# Fitting a minibinder to a PIN domain

How do you cover an oily patch of protein when its rim is full of charges? That is the problem posed by this site on a PIN domain-containing protein from Sulfolobales. Phenylalanines and leucines lie among lysines, glutamates and other polar residues, so a binder meets both groups that tend to avoid water and groups that are costly to pull away from it.

Our binder is an 88-residue miniprotein. All structures and binding effects here are computed, and would need experiments to confirm them.

Target sequence: MIELRIVMDSYAWIEFFLGSDKGKKVFEILSSVDEILTPDLVLAEIGRKYIREGVDEKTAIERLKFIEENSVILCINSELSVEGAMAYIELLSKAKSEGKNKPSLTDSVLLAISRKYTAKIVTGDEIFKGINEVIFI

Starting binder: MSERLAELKRRLAAARRGDPDPDDEISRILAEYFSEDSDPDFSRAINRILREAESPSELMSGLFRAFRRYGGTWEEFHAVMDAVLDEQ

The predicted pose of the binder on its target:
């Protein structure tokens, strides 16, 4: 009966395609869960990174298509926008107390999705260390 | 790395360097490699995917689902993904 649901950040997907040791861990996670969520903002971040790094357009598109075919793409709507803003305030307070850099908008959306859909965040971003809803890679 | 996996990697690398259409050669290599698997259901799933996929992403998505169901290895999956999705 338990449904295992995750939400992927851009770092997790990039490590998966890179084939790193962290990518192996991501493969194992993706293979063990019932549902994989990917925010639409994450697709945009991955696309930007690949183009900036000189990955050819066809390769970038095919990798993004793989993500679309193997996860549920979550579009930002009005409710999630507000829930993300509330999560941002929480993450900003945590970052200040720990002497870390400010969270990104995507970080706040990931946390909001995690809570709304009862999904664990698959990430390597240090802002998420110590948060229970996280599978840190 | 097993000798079987090392041979798969060598064949995929050679196919990527060839002048003929590498997608046909890659499909042939995968069909042969997985036909030798002891699980005939896995082999049949791979062969169906190879026949039906119309793009690199469709191929890798089908393979990913088959690997999840039948227990294929990361090392095999990554070797194929590297050959299929990496343009350079």

The binder meets the target mainly through helices 4 and 5 and the tail that follows. Target residues are always identified as such; all others, including every mutated position, are the binder's. Each variant is made from the best design so far, and its mutations are kept only if predicted binding improves.

## 1. E58H, F64Y, W74I and D86Q

Glu58 sits near the like-charged target Glu69, and Asp86 grazes target Thr59 and Arg63. Phe64 rests against target Phe27, Leu30, Phe66 and Asn70, while Trp74 covers target Phe16, Gly19, Gly23, Lys24 and Phe27. What happens to binding with all four mutations?

It is predicted to get much weaker. His58 gains a hydrogen bond to target Glu69, but Tyr64 loses target Leu30, and Ile74 reaches only target Lys24, Phe27 and Glu28. Reduced nonpolar coverage is a plausible cause, though the mutations cannot be separated here.

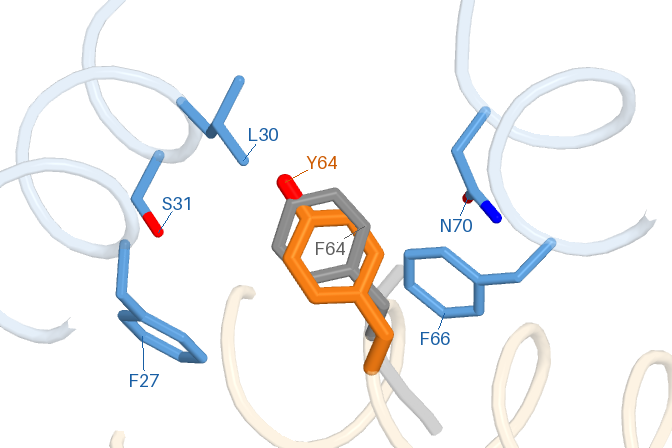
F64Y beside target Phe27, Leu30, Phe66 and Asn70, with the old side chain gray, the new one orange and target residues blue. Throughout, dashed lines are the polar contacts of just the one model drawn; the text goes by what most predictions agree on, which may be fewer bonds.

## 2. D86P

Asp86, in the tail, only brushes target Thr59 and Arg63. Is a proline here a gain or a loss?

Seemingly neither; the prediction is a wash. Pro86 stays just as peripheral. Its neighbours gain contacts with target Glu62 and Arg63, while Trp74 loses target Phe16, and these shifts may cancel out.

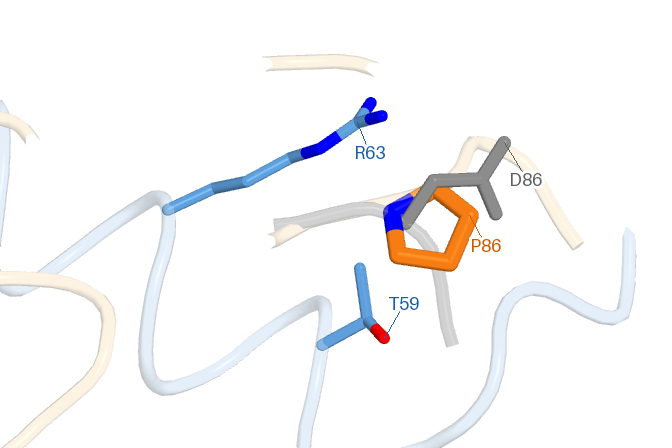
D86P with target Thr59 and Arg63.

## 3. S57D, E75D, F77K and H78W

Ser57 hydrogen-bonds to target Glu62. On helix 5, Glu75 forms a salt bridge with target Lys24, Phe77 nestles among target Phe16, Phe27 and Phe66, and His78 lies against target Gly19. Is binding tighter, looser or the same with these four replaced?

Far looser, by prediction, and no reliable bound arrangement emerges. Putting lysine among aromatic rings, or aspartate beside a glutamate, could be costly, but there are no contacts to confirm either idea.

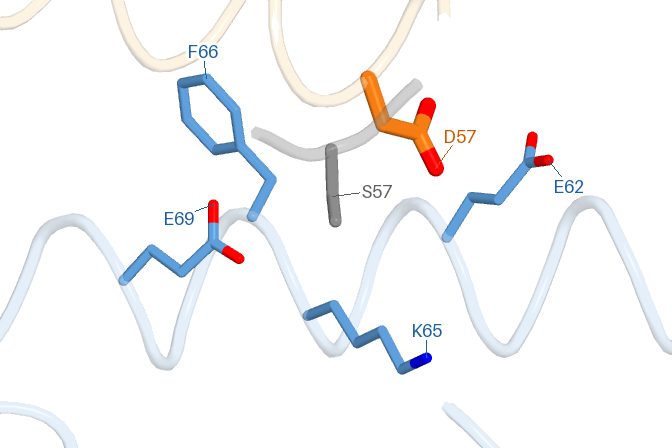
S57D with target Glu62, Lys65, Phe66 and Glu69.

## 4. E75L

Glu75 pairs its negative charge with target Lys24. Does an uncharged leucine strengthen or weaken the complex?

It weakens the modelled complex. Leu75 finds no lasting contact, although His78 gains hydrogen bonds to the backbone of target Phe17 and Gly19. The salt bridge appears to be worth more than those replacements.

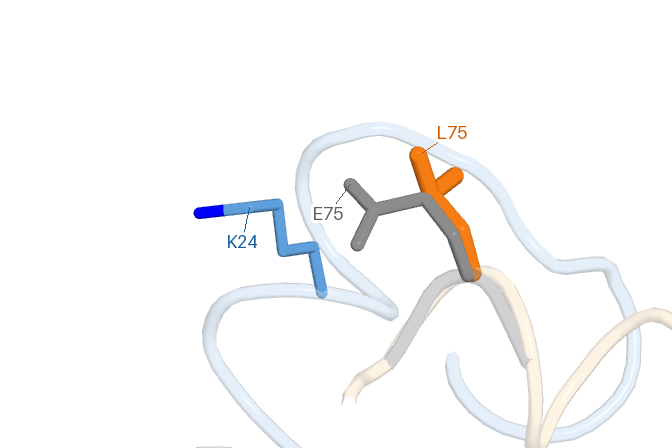
E75L with target Lys24.

## 5. F64E

Phe64 projects from helix 4 toward target Phe27, Leu30, Phe66 and Asn70. Does glutamate here compromise binding relative to the best design so far?

Yes, the predicted loss is large. Glu64 makes only glancing contacts and no longer reaches target Phe27. The likely cost is twofold: a well-fitted ring is gone, and a charge now faces a surface that offers little in place of water.

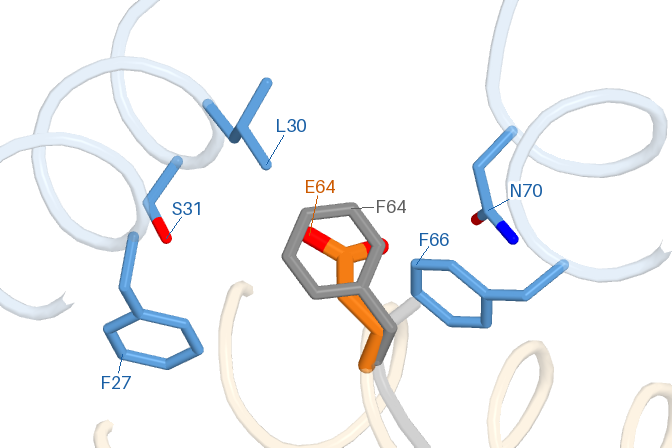
F64E with target Phe27, Leu30, Phe66 and Asn70.

## 6. M60W, S61G, R68Y and E75Y

Met60 leans on target Phe66, and Ser61 hydrogen-bonds to target Glu69 and Asn70. Arg68 bonds to the backbone of target Val33, and Glu75 pairs with target Lys24. What happens if all four change?

Computed binding falls sharply, and the binder cannot be placed with confidence. Losing the Glu75 salt bridge probably contributes, as in variant 4. A bulky tryptophan and a helix-loosening glycine may add to the damage.

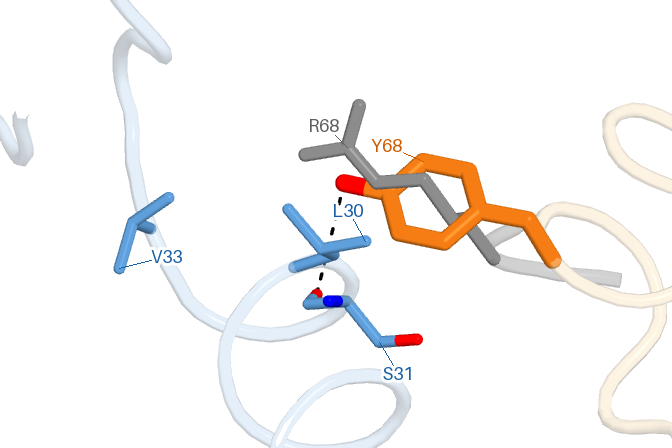
R68Y with target Leu30, Ser31 and Val33.

## 7. S57R, R65Q, E75D and E87N

Ser57 bonds to target Glu62, Arg65 skims target Asn70, Glu75 pairs with target Lys24, and Glu87 meets target Asp56 and Thr59. Do these mutations add up to a gain or a loss?

A large loss, the prediction suggests. Arg57 forms a salt bridge with target Glu69 and Gln65 bonds to target Asn70, but positions 56 and 57 let go of target Glu62, and Asn87 keeps only faint contact. Asp75 loses target Lys24, perhaps because it is too short. The new polar links apparently cannot replace the old ones.

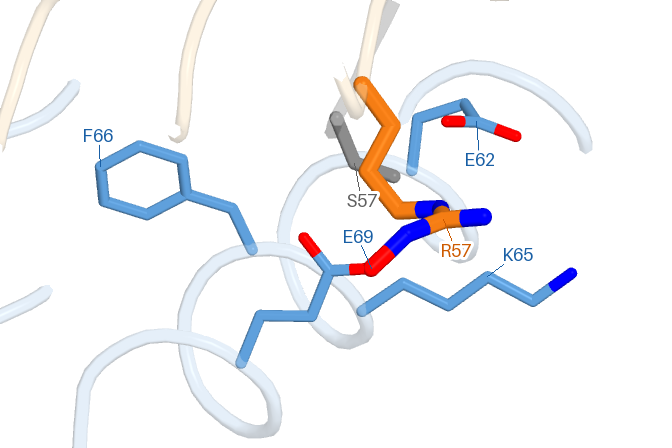
S57R with target Glu62, Lys65, Phe66 and Glu69.

## 8. P56F, S57N, F64I and R68K

Along helix 4, Pro56 and Ser57 meet target Glu62, Phe64 sits in the aromatic patch, and Arg68 reaches target Ser31 and Val33. Does this set strengthen or weaken the complex?

It is predicted to weaken it greatly, leaving no dependable structure to inspect. Isoleucine may be a poor substitute for a flat ring, but any of the four mutations could contribute.

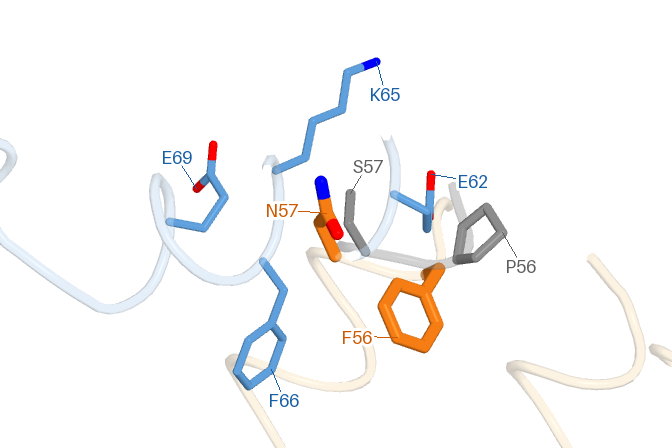
S57N and P56F with target Glu62, Lys65, Phe66 and Glu69.

## 9. F64L, F77N, L85M and E87L

Phe64 and Phe77 share target Phe27 and Phe66. In the tail, Leu85 touches target Phe17 and Glu87 lies by target Asp56. Does replacing them compromise binding?

Yes, severely in the model. Leu64 loses target Leu30, and Asn77 keeps only target Phe27. Met85 reaches target Glu62 and Phe66, and Leu87 finds target Phe17 and Arg63, yet a greasier tail seems unable to make up for the missing rings.

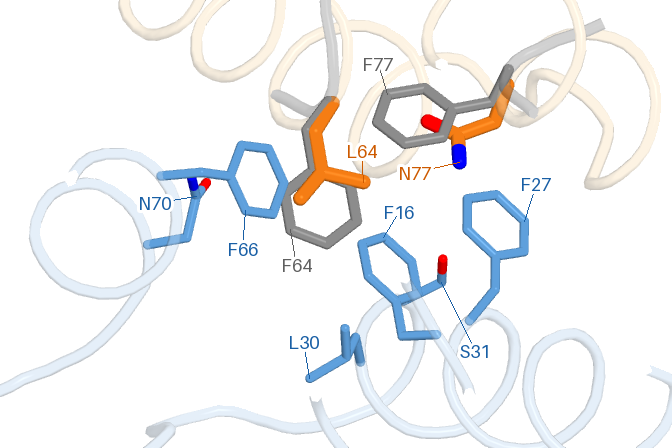
F64L and F77N with target Phe16, Phe27, Leu30 and Phe66.

## 10. F64A, G72P, W74K and E87Q

Phe64 and Trp74 both press against target Phe27, which the loop residue Gly72 just grazes. Glu87 contacts target Asp56 and Thr59. What is the verdict: tighter, looser or the same?

Much looser is the prediction, with no convincing placement of the binder. Removing two large aromatic side chains is the likeliest explanation, though proline could also distort the loop.

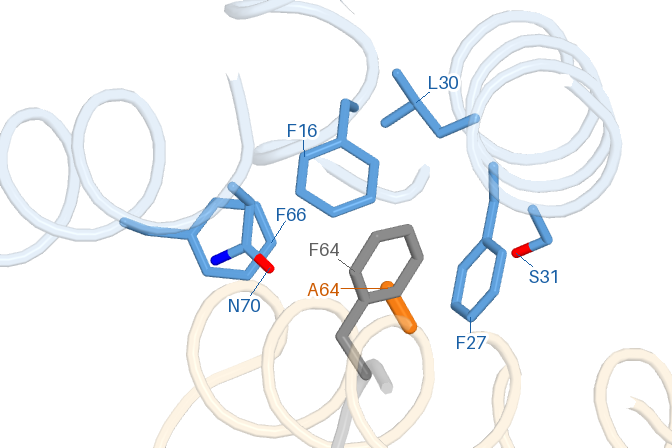
F64A with target Phe16, Phe27, Leu30 and Phe66.

## 11. E87K

Glu87 lies against the like-charged target Asp56 and makes a backbone hydrogen bond to target Thr59. What happens if we reverse its charge?

Very little; predicted binding is roughly unchanged. Lys87 rests on target Thr59 without forming a salt bridge to target Asp56. Perhaps water already softens the repulsion at this edge of the site.

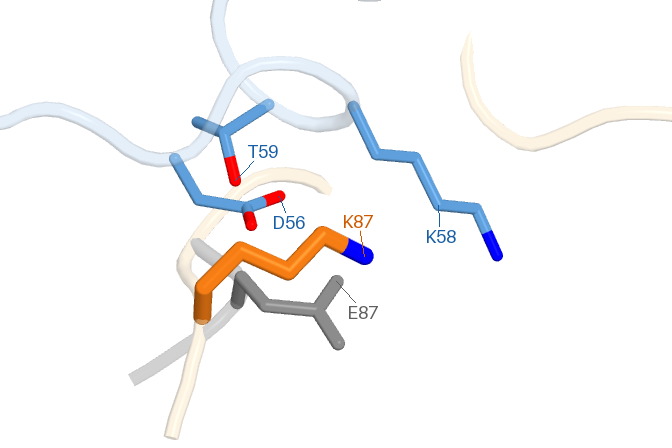
E87K with target Asp56, Lys58 and Thr59.

## 12. F64T, R68A, W74N and H78L

Phe64 and Trp74 cover much of the aromatic patch, Arg68 meets target Ser31 and Val33, and His78 touches target Gly19. Is this move to smaller side chains a gain or a loss?

Apparently a heavy loss in computed binding, with the geometry of the complex left uncertain. Threonine and asparagine are probably too small and polar to stand in for the rings.

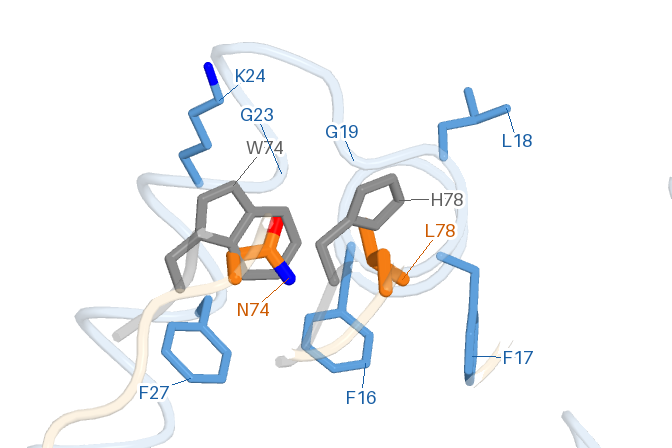
W74N and H78L with target Phe16, Gly19, Lys24 and Phe27.

## 13. E58M

Glu58, on helix 4, holds its negative charge near target Glu69. Does neutral methionine make binding tighter, looser or the same?

About the same, as modelled. Met58 hardly reaches target Glu69, which suggests that the original repulsion is mild and that there is little here to grip.

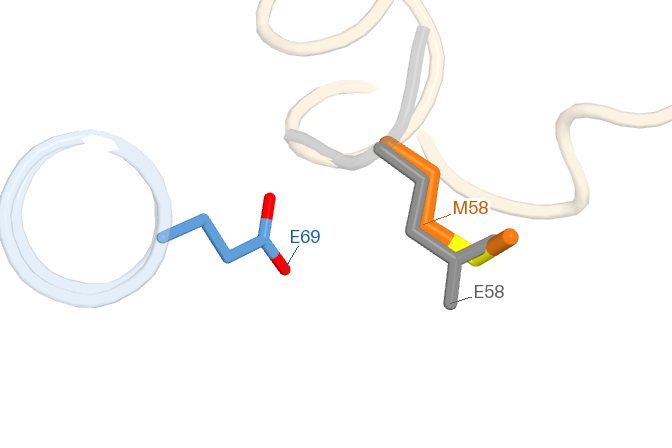
E58M with target Glu69.

## 14. F64Y

Phe64 fits against target Phe27, Leu30, Phe66 and Asn70, and tyrosine adds just a hydroxyl. Does this mutation alone strengthen or weaken the complex?

It weakens it, according to the prediction. Tyr64 keeps those neighbours and even adds a hydrogen bond to the backbone of target Leu30, so the contacts do not explain the loss. One possibility is that stripping water from the hydroxyl costs more than the bond returns.

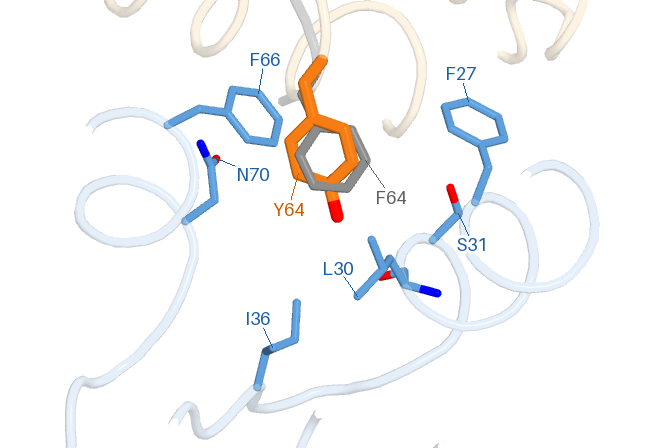
F64Y with target Phe27, Leu30, Ile36, Phe66 and Asn70.

## 15. R68A

Arg68, on helix 4, lies against target Ser31 and hydrogen-bonds to the backbone of target Val33. Does trimming it to alanine compromise binding?

No, it is predicted to roughly match the best design so far. Ala68 still touches target Ser31, while the hydrogen bond disappears, as does the contact between Phe64 and target Asn70. Both seem dispensable.

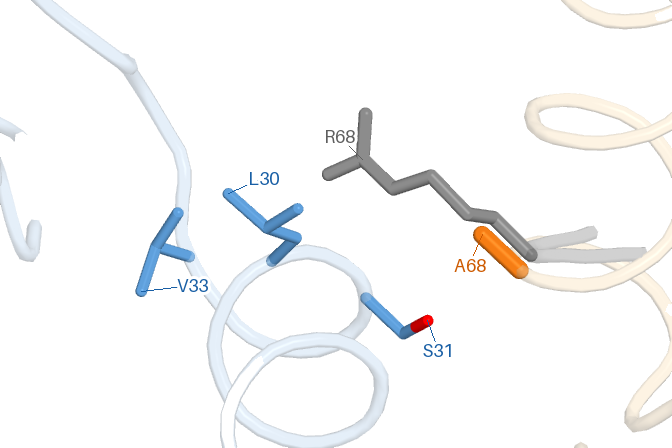
R68A with target Leu30, Ser31 and Val33.

## 16. T73K

Thr73 sits in the loop before helix 5 and only skims target Phe27. What happens to binding if we go with lysine?

Predicted binding improves, and this becomes the best design so far. Lys73 itself still makes little contact. Elsewhere, Phe67 settles against target Phe27, and backbone hydrogen bonds link Leu85 to target Arg63 and Glu87 to target Asp56. The benefit may be indirect, through a small change in how the binder sits.

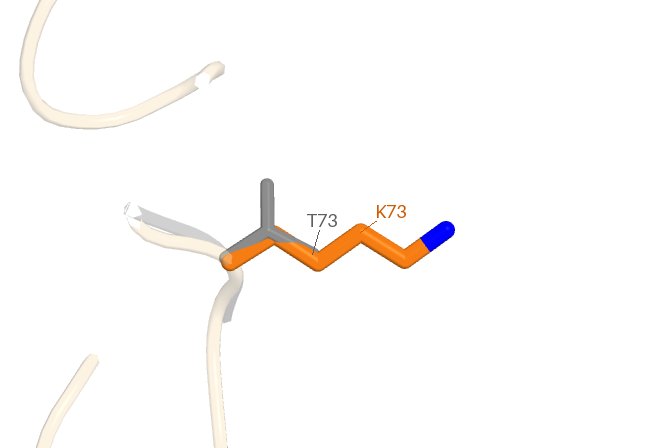
T73K, with no target residue near enough to draw.

## 17. D23A

Asp23 lies on helix 2 and has no persistent contact with the target. With T73K now in place, is alanine here a gain or a loss?

Seemingly neither in the calculation, so Asp23 stays. Ala23 is equally uninvolved, and although Glu87 slips off target Thr59, the mutation is probably too remote to matter.

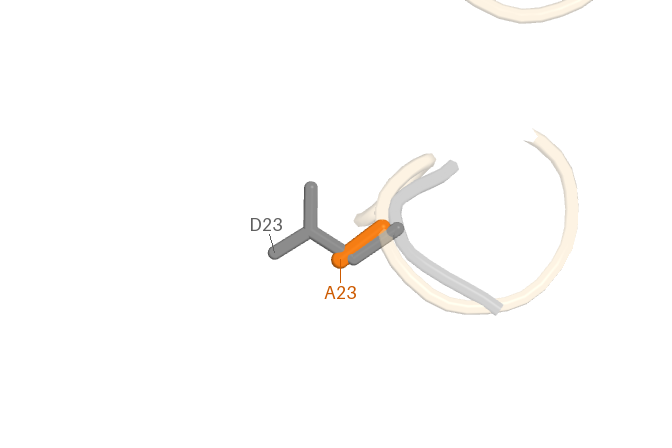
D23A, with no target residue close enough to show.

## 18. E54R, R68K, A83I and Q88N

Arg68 now bonds to the backbone of target Leu30 and Val33 and touches target Ser31. Glu54 in a loop, Ala83 on helix 5 and the terminal Gln88 have no stable target contacts. Is binding tighter, looser or the same?

Tighter, by prediction, and all four mutations are carried forward. Lys68 keeps target Ser31 and Val33, the other three remain out of steady contact, and Phe64 loses target Asn70. These contacts do not explain the gain. Altered overall charge or helix packing might, but no single mutation can take the credit.

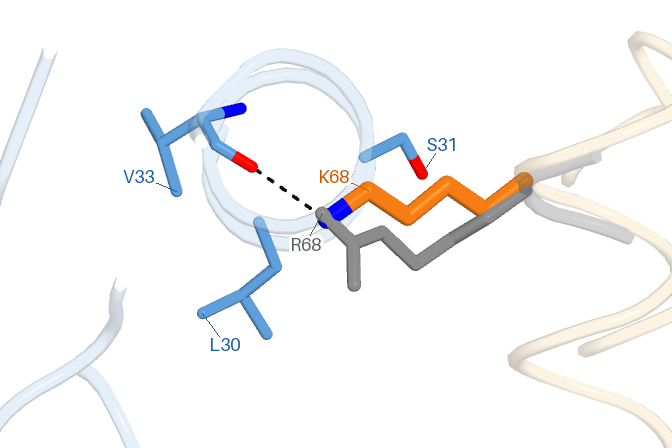
R68K with target Leu30, Ser31 and Val33.

## 19. E58Q

In the best design so far, Glu58 only brushes target Glu69. Does glutamine, similar in shape but neutral, strengthen or weaken the complex?

It is expected to do neither, and Glu58 stays. Gln58 makes the same faint contact. As with methionine, removing this charge seems to matter little.

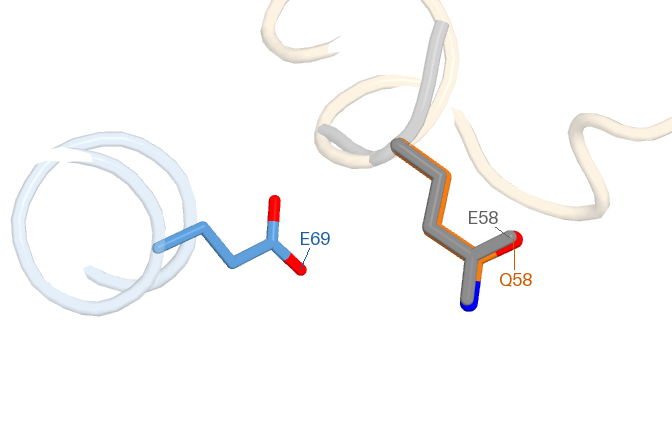
E58Q with target Glu69.

## What this target wants from a binder

The best design overall is variant 18, which carries E54R, R68K, T73K, A83I and Q88N. It is predicted to bind better than the start, with a confidently modelled interface.

Final binder: MSERLAELKRRLAAARRGDPDPDDEISRILAEYFSEDSDPDFSRAINRILREARSPSELMSGLFRAFKRYGGKWEEFHAVMDIVLDEN

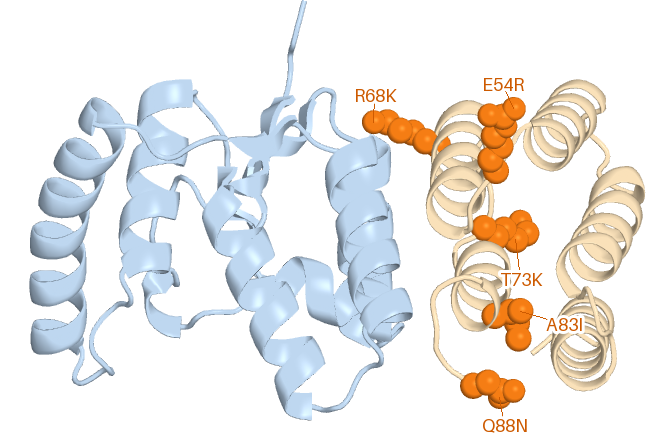
The final complex, with the target pale blue, the binder pale orange and side chains that differ from the start as orange spheres.

The predictions favor an aromatic centre, with Phe64, Trp74 and Phe77 covering target Phe16, Phe27, Leu30 and Phe66. Met60, Phe67, Met81 and Leu85 extend that nonpolar surface. The evidence is clearest at position 64, where tyrosine lowers predicted binding and glutamate lowers it greatly. Every variant replacing Trp74 or Phe77 also fares badly, though always alongside other mutations.

At the rim, the predictions favor glutamate at position 75, with the charge and reach to pair with target Lys24. The small polar Ser57 and Ser61 supply hydrogen bonds to target Glu62, Glu69 and Asn70, although neither is tested alone. Positions 23, 58, 68, 86 and 87 tolerate the single mutations tried.

The computed gains come from the margins: lysine at position 73, then the combined changes at 54, 68, 83 and 88. The predictions therefore favor exploring the periphery, while avoiding smaller or more polar side chains in the aromatic centre and keeping the salt bridge to target Lys24 intact.